A phenylalanine, set in a helical stretch rich in lysine, glutamate and alanine, is the landmark of this site on a bacterial arsenate reductase. The binder is a 69-residue minibinder with two helices and an acidic tail. Every structure here is computed, and every change in binding is predicted rather than measured.

Target sequence: MYTIYGIKNCSTMKKAFTWLESEGLAYTFVDYAKQKPSLEDLQRWQAGFGELPVNKAGTTFRKFKEAYEAASAEEQAQLLIANPSALKRPILEGPGLLLKSFKAEEWAHHLIKS

Starting binder: QMSPEEMLRFLFRILRILRRRGHSGRARRLRRIVIQLIIIVLAEYSEIELKRAEGEEEEEEEEEEEENQ

In silico complex, binder last:
Amino acid sequence: MYTIYGIKNCSTMKKAFTWLESEGLAYTFVDYAKQKPSLEDLQRWQAGFGELPVNKAGTTFRKFKEAYEAASAEEQAQLLIANPSALKRPILEGPGLLLKSFKAEEWAHHLIKS
Amino acid sequence: QMSPEEMLRFLFRILRILRRRGHSGRARRLRRIVIQLIIIVLAEYSEIELKRAEGEEEEEEEEEEEENQ
Repeated sequence: MYTIYGIKNCSTMKKAFTWLESEGLAYTFVDYAKQKPSLEDLQRWQAGFGELPVNKAGTTFRKFKEAYEAASAEEQAQLLIANPSALKRPILEGPGLLLKSFKAEEWAHHLIKS
Repeated sequence: QMSPEEMLRFLFRILRILRRRGHSGRARRLRRIVIQLIIIVLAEYSEIELKRAEGEEEEEEEEEEEENQ
């Protein structure tokens, strides 16, 4: 069972949904608009990726970058939870698996074995 | 009454002033308050930002992995 996180109507998310469905992979979608990440989600993602999965090129993050740079680790998490459009999307999580951003080749490598 | 954007600009201006005042206990407490206010204003904005972000394509960044052997 896989869990995919992101923003429902984003074109990249739609590509990821279509890819998962075409490969017959079962998943649950968590929409950032309806269920903001928990602190535990961010901690898990930070541990798995080695950094918080922030979309630093996005305009949302740029709006609070200065606050983020001045913030403690706890405040950084609060900023992201308050504005999850600053997080990378999709995030895909499953048993022994954590991926960010949709890249069909990379996802096939990890999810579709030879 | 201020718009959320005007309030954020004001709060960032205050934050810049407080960052220049160093690490005194008072300056640190005031920075935390200002950051908490920024969080509140951003949360009020978040629905609009999520809608706008639906049209935003995520940019790919080259990531430098930690050193291989």

At the start, the binder's first helix lies against target residues 63 to 70. Its second helix runs from target Ala67 and Leu79, past that landmark, Phe64, to a pocket around target Tyr32. The tail continues as a loop toward target Arg89. Each step mutates the running best, and residues belong to the binder unless marked as the target's.

## Step 1: positions 16, 36 and 54

Leucine in place of Arg16, asparagine in place of Gln36 and glutamine in place of Glu54 are strongly disfavored by the calculation. Arg16, on the first helix, had a salt bridge to target Glu66, which leucine cannot form. Gln36, on the second, hydrogen-bonded to target Gln78, while loop residue Glu54 lay against target Ile7 and Asn9. The variant has no reliable pose, so its contacts are unknown.

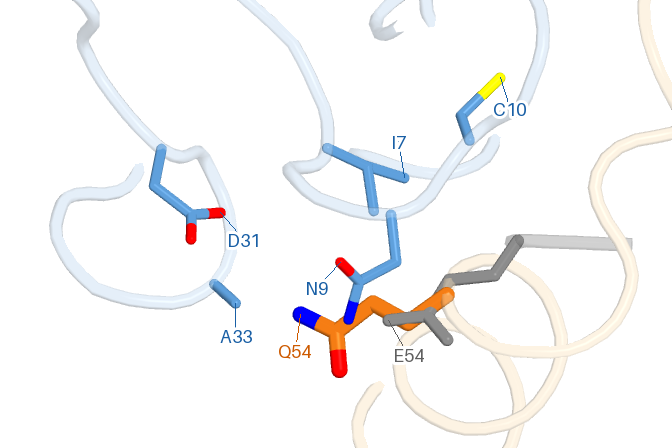
Glutamine in place of Glu54 near target Ile7, Asn9 and Cys10, with the old side chain gray, the new one orange and target residues blue. Throughout, dashed lines are the polar contacts of just the one model drawn; the text counts only contacts that most of the models share.

## Step 2: positions 46 and 50

With glutamine in place of Ser46 and phenylalanine in place of Leu50, the predicted effect is negative. Both sit on the second helix. Phe50 keeps leucine's neighbors, including target Ile7, Tyr32 and Pro84, and Gln46 only grazes the target. The binder shifts and Ile35 loses target Ala70, perhaps to accommodate the added bulk.

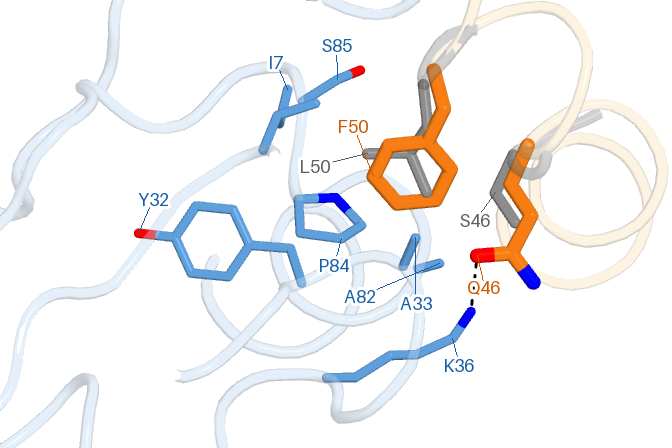
Phenylalanine in place of Leu50 and glutamine in place of Ser46, near target Tyr32, Lys36 and Pro84.

## Step 3: positions 42 and 56

Proline in place of Leu42 and glutamine in place of Glu56 are predicted to diminish binding sharply. Leu42 rested on target Phe64, and Glu56 hydrogen-bonded to target Thr59 and Arg89. No dependable pose emerges. Proline is a plausible cause, since it removes a hydrophobic contact and tends to break helices.

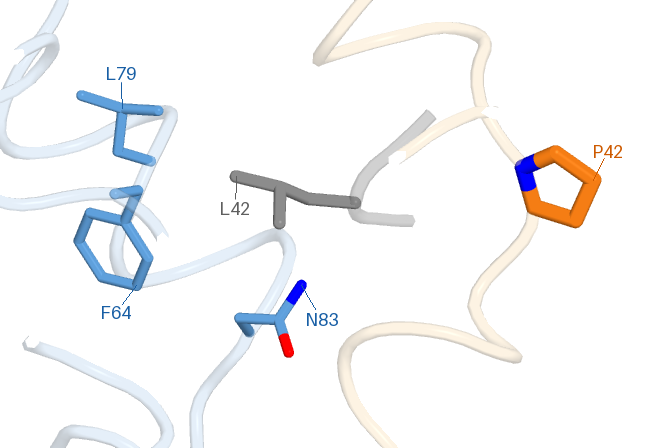
Proline in place of Leu42, laid onto the earlier pose near target Phe64, Leu79 and Asn83.

## Step 4: positions 58, 59 and 60

Glutamine in place of Glu58, isoleucine in place of Glu59 and methionine in place of Glu60 leave predicted binding about the same, and are not kept. Glu58's hydrogen bond to target Ser101 and Glu59's contact with target Ala57 disappear, and no new side chain settles on the target. These tail contacts seem to contribute little in this design.

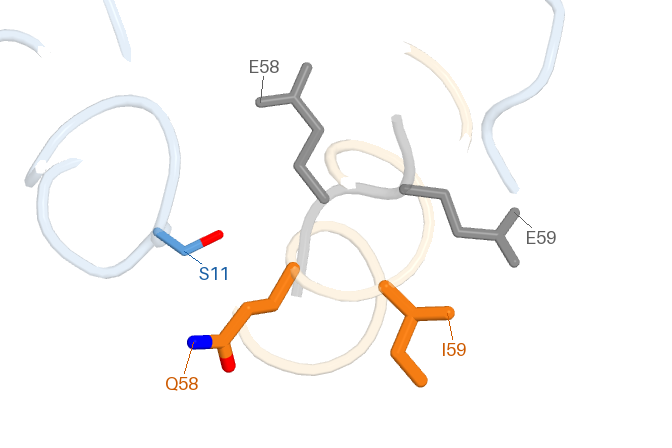
Glutamine in place of Glu58 and isoleucine in place of Glu59 near target Ser11, with the old binder laid onto the new pose.

## Step 5: positions 19, 38 and 54

The calculation heavily disfavors tyrosine in place of Arg19, leucine in place of Ile38 and leucine in place of Glu54. Arg19 and Ile38, one on each helix, covered target Ala70 and Ala67 respectively. Such a flat surface may be sensitive to side-chain shape, but without a trustworthy pose the cause stays open.

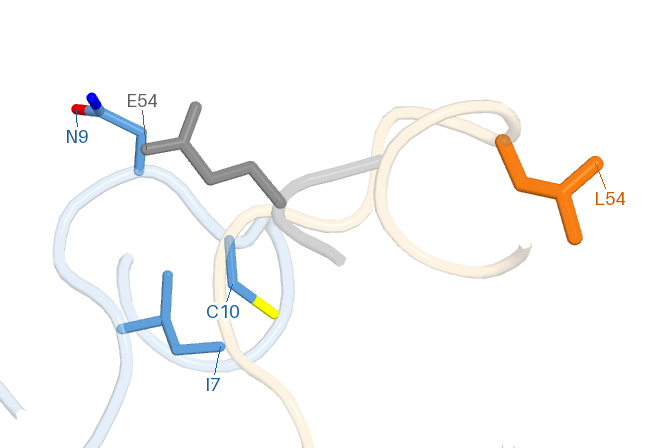
Leucine in place of Glu54, laid onto the earlier pose near target Ile7, Asn9 and Cys10.

## Step 6: positions 16 and 54

Tyrosine in place of Arg16 and arginine in place of Glu54 have a negative predicted effect. The pose is again uncertain. Tyrosine has no positive charge to offer target Glu66, and the charge beside target Asn9 is reversed. Either could matter.

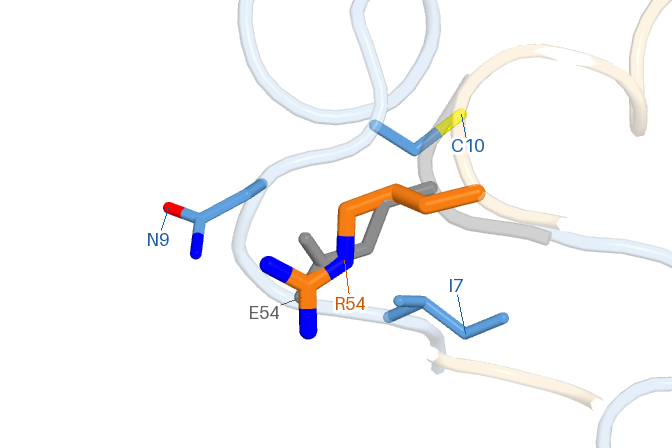
Arginine in place of Glu54, laid onto the earlier pose near target Ile7, Asn9 and Cys10.

## Step 7: positions 39, 53 and 54

Phenylalanine in place of Ile39, tryptophan in place of Ala53 and isoleucine in place of Glu54 greatly diminish predicted binding. Ile39 fitted against target Gln78 and Leu79, and the backbone of loop residue Ala53 bonded to target Arg89. Large rings may crowd these spots, though no reliable pose shows it. Every Glu54 replacement so far has come with a loss, but never as a lone mutation.

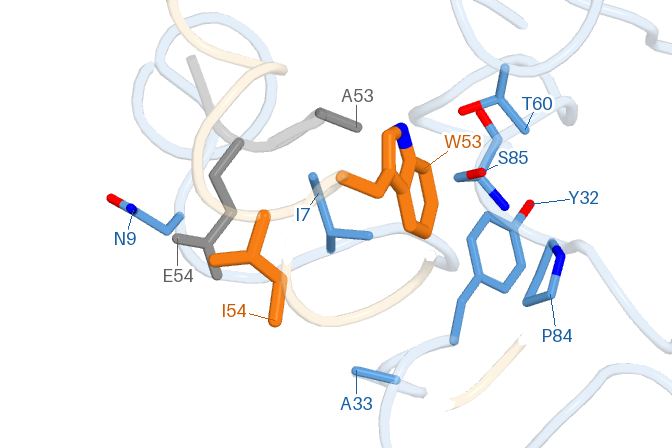
Tryptophan in place of Ala53 and isoleucine in place of Glu54, near target Ile7, Asn9 and Tyr32.

## Step 8: positions 12, 50 and 58

Glutamate in place of Phe12, phenylalanine in place of Leu50 and aspartate in place of Glu58 are favored by the calculation, and all enter the running best. On the first helix, Glu12 retains most of phenylalanine's packing and adds hydrogen bonds to the backbone of target Lys65, Glu66 and Ala67. A carboxylate suits exposed backbone amides, which may explain the gain. Arg19 also acquires a salt bridge to target Glu66. Phe50 occupies leucine's pocket, while Asp58 has no stable contact.

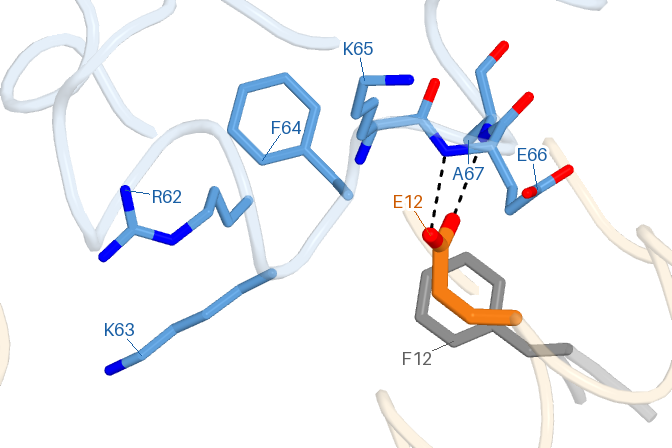
Glutamate in place of Phe12, beside target Lys63, Phe64, Lys65, Glu66 and Ala67.

## Step 9: positions 8, 15 and 45

For serine in place of Leu8, isoleucine in place of Leu15 and arginine in place of Tyr45, the predicted effect is negative. Leu15 lay across target Glu66, Ala67 and Ala70, but Ile15 holds none of them, and Arg45 finds no partner. The binder moves, bringing Ser8 onto target Phe64 and Glu66 while Glu12 loses several contacts. The first helix appears less well seated.

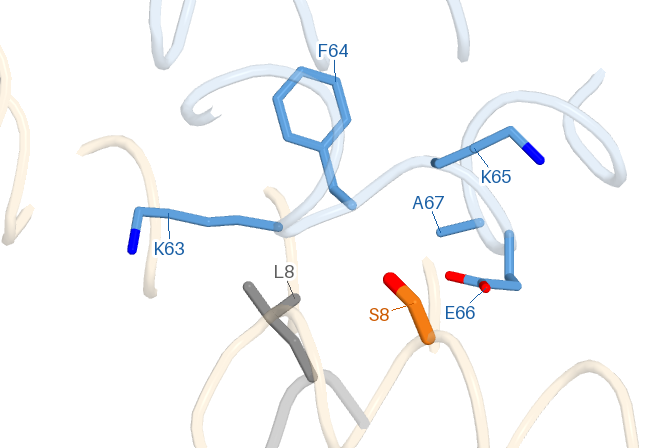
Serine in place of Leu8 near target Phe64 and Glu66, with the old binder laid onto the new pose.

## Step 10: positions 42 and 53

Glutamate in place of Leu42 and glutamate in place of Ala53 are strongly disfavored in the prediction. Leu42 sat against target Phe64 and Asn83, whereas Ala53 only brushed the target. No credible pose is found, possibly because burying a charge against an aromatic ring is costly.

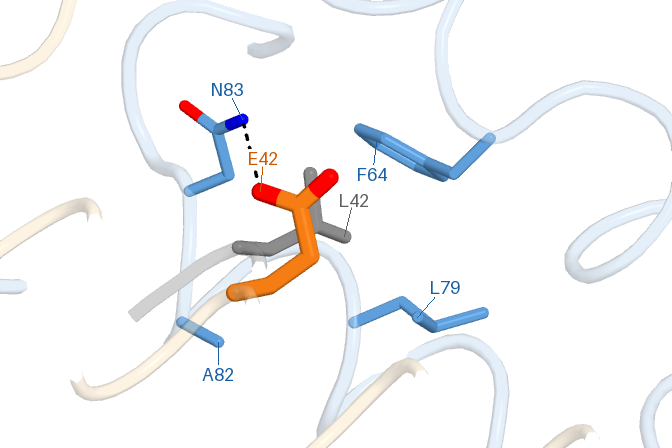
Glutamate in place of Leu42, near target Phe64, Leu79 and Asn83.

## Step 11: positions 56 and 61

Glycine in place of Glu56 and glutamine in place of Glu61 are predicted to boost binding, and both are carried forward. Neither tail glutamate had a lasting contact in the running best. Gln61 now lies against target Lys88 and Arg89 and hydrogen-bonds to the latter's backbone. Gly56 merely skims target Asn9, but its flexibility may help the tail settle.

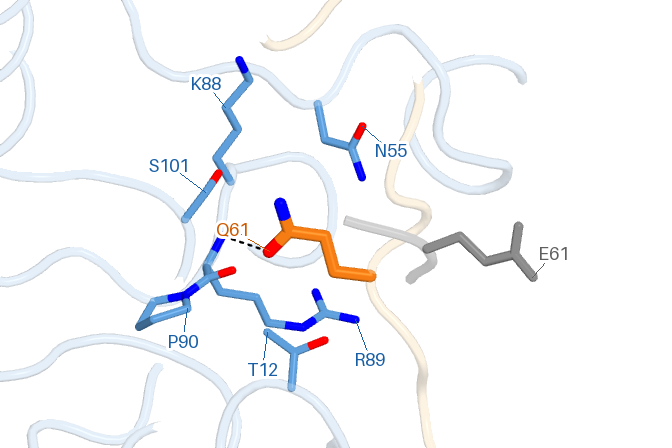
Glutamine in place of Glu61 near target Lys88 and Arg89, with the old binder laid onto the new pose.

## Step 12: positions 8, 16 and 49

Alanine in place of Leu8, glutamine in place of Arg16 and tyrosine in place of Glu49 give a large negative predicted effect. Gln16 still touches target Glu66 but loses the salt bridge, and Ala8 and Tyr49 offer almost no contact. All three Arg16 replacements so far remove the charge and accompany losses, suggesting that it matters.

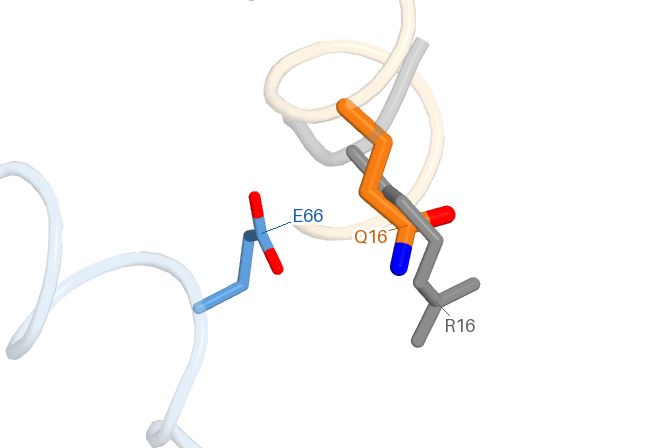
Glutamine in place of Arg16, beside target Glu66.

## Step 13: positions 15, 49 and 57

With histidine in place of Leu15, asparagine in place of Glu49 and threonine in place of Glu57, predicted binding diminishes steeply. His15 only grazes target Glu66 and Ala67, where leucine packed, and Glu12 loses two hydrogen bonds to the target backbone. The other two positions had little contact to lose, so a poor fit of the polar ring is a reasonable guess.

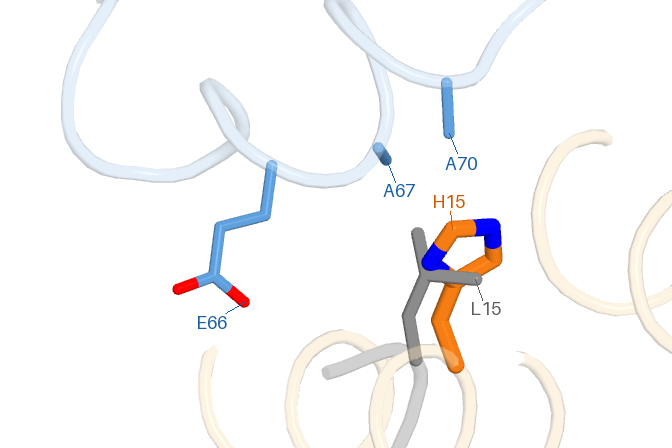
Histidine in place of Leu15, near target Glu66, Ala67 and Ala70.

## Step 14: positions 42 and 61

Aspartate in place of Leu42 and arginine in place of Gln61 are heavily disfavored by the calculation. The pose cannot be trusted, but both changes look chemically awkward. Aspartate takes away the hydrophobic partner of target Phe64, and arginine brings positive charge to where Gln61 met target Lys88 and Arg89.

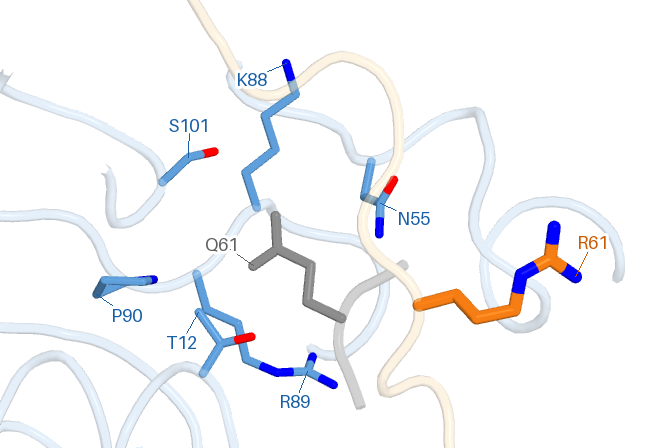
Arginine in place of Gln61, laid onto the earlier pose near target Lys88 and Arg89.

## Step 15: positions 45, 46 and 53

The predicted effect of isoleucine in place of Tyr45, glutamine in place of Ser46 and glycine in place of Ala53 is positive, and all join the running best. Ser46 touched only target Asn83, while the longer Gln46 also reaches target Pro84 and hydrogen-bonds to target Ser85. Ile45 gives up tyrosine's contact with target Lys63, which now forms a salt bridge with Glu49. Gly53 keeps a backbone bond to target Asn9. Gln46 made no such bonds in step 2, so its fit seems to depend on the surrounding design.

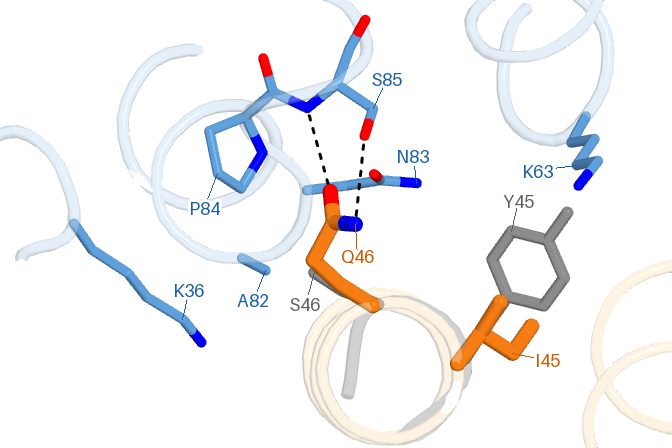
Glutamine in place of Ser46 and isoleucine in place of Tyr45, near target Lys63, Asn83, Pro84 and Ser85.

## Step 16: positions 39 and 60

Leucine in place of Ile39 and tyrosine in place of Glu60 are predicted to diminish binding. Leu39 keeps target Gln78 and Leu79, but nearby Gln36 and Ala43 lose contacts. Tyr60 abandons glutamate's packing on target Lys88 and its hydrogen bond to target Ser101. The cost could lie in the helix or the tail.

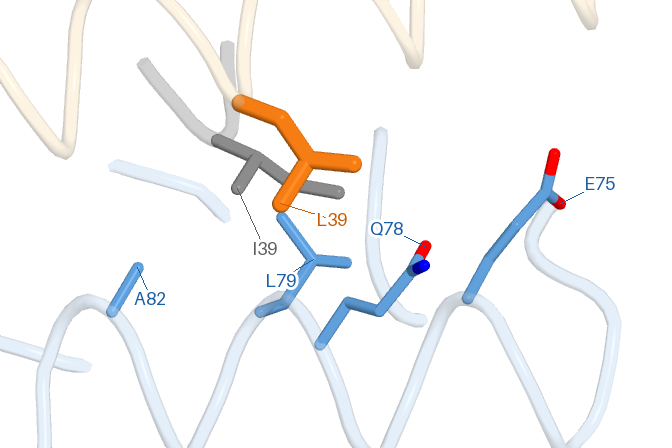
Leucine in place of Ile39, near target Glu75, Gln78, Leu79 and Ala82.

## Step 17: positions 12, 46 and 56

The calculation strongly disfavors methionine in place of Glu12, histidine in place of Gln46 and glutamate in place of Gly56. Met12 and His46 still pack, but lose their hydrogen bonds to the target's 66–67 backbone and Ser85 respectively. Glu56 lacks the backbone bond that glycine had formed with target Arg89, and the binder shifts. Packing alone apparently cannot replace these polar links.

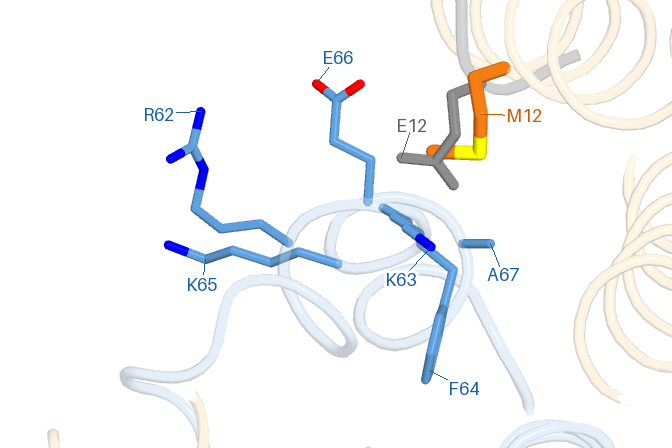
Methionine in place of Glu12, near target Phe64, Glu66 and Ala67.

## Step 18: positions 15, 35 and 50

Valine in place of Leu15, leucine in place of Ile35 and isoleucine in place of Phe50 have a negative predicted effect. In a shifted pose, Val15 loses target Ala67, and Leu35 trades target Ala70 and Glu75 for Ala67. Ile50 keeps only target Ala33, losing Ile7, Tyr32 and Pro84. All three remain hydrophobic, so shape is the likely problem.

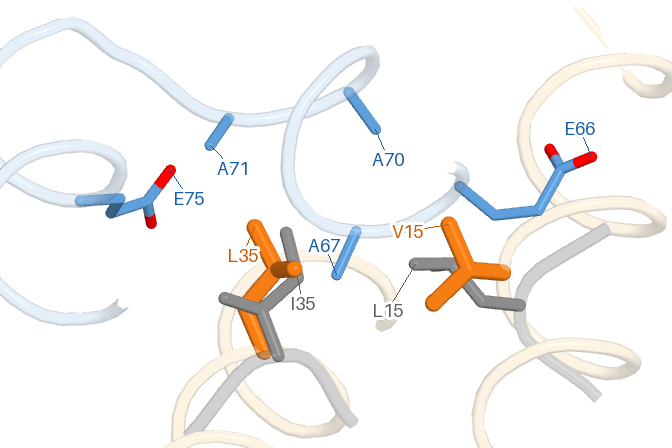
Leucine in place of Ile35 and valine in place of Leu15, near target Glu66, Ala67, Ala70 and Glu75.

## What the target wants

The overall best design comes from step 15 and includes the mutations of steps 8 and 11. It is predicted to bind far better than the start, with a confidently modelled interface.

Final binder: QMSPEEMLRFLERILRILRRRGHSGRARRLRRIVIQLIIIVLAEIQEIEFKRGEGGEDEEQEEEEEENQ

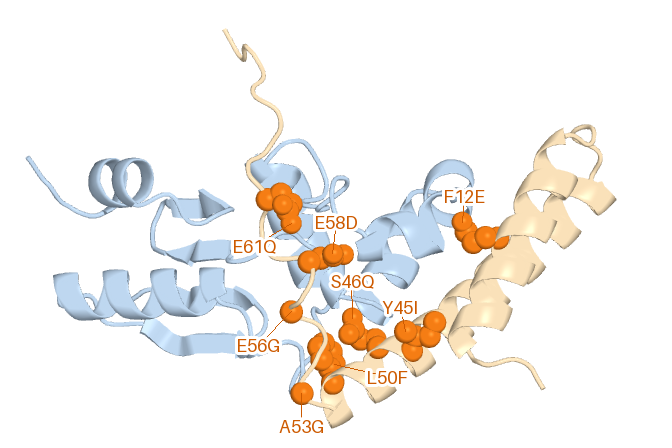
The final complex, with the target pale blue, the binder pale orange and side chains that differ from the start as orange spheres.

Because the mutations came in groups, preferences at single positions are inferences. On the first helix, the predictions favor glutamate at 12 for the target backbone at 66 and 67, leucine at 15 over target Ala67, and arginines at 16 and 19 for target Glu66 and Glu69.

On the second helix, they favor a hydrophobic ridge of Ile35, Ile38, Ile39 and Leu42, the last against target Phe64. Beyond it, Gln46 supplies hydrogen bonds to target Ser85, Glu49 pairs with target Lys63, and a leucine or phenylalanine at 50 fills the pocket by target Tyr32.

In the loop, the favored design has glycines at 53 and 56, whose backbones bond to target Asn9 and Arg89. Its acidic residues at 58 to 60 bond to target serines and threonines, although tail contacts vary between designs.

The predictions argue against proline or charge at 42, loss of the positive charge at 16, and replacing Glu54 or Leu15. Even swaps between leucine and isoleucine on the contact face appear only in disfavored variants.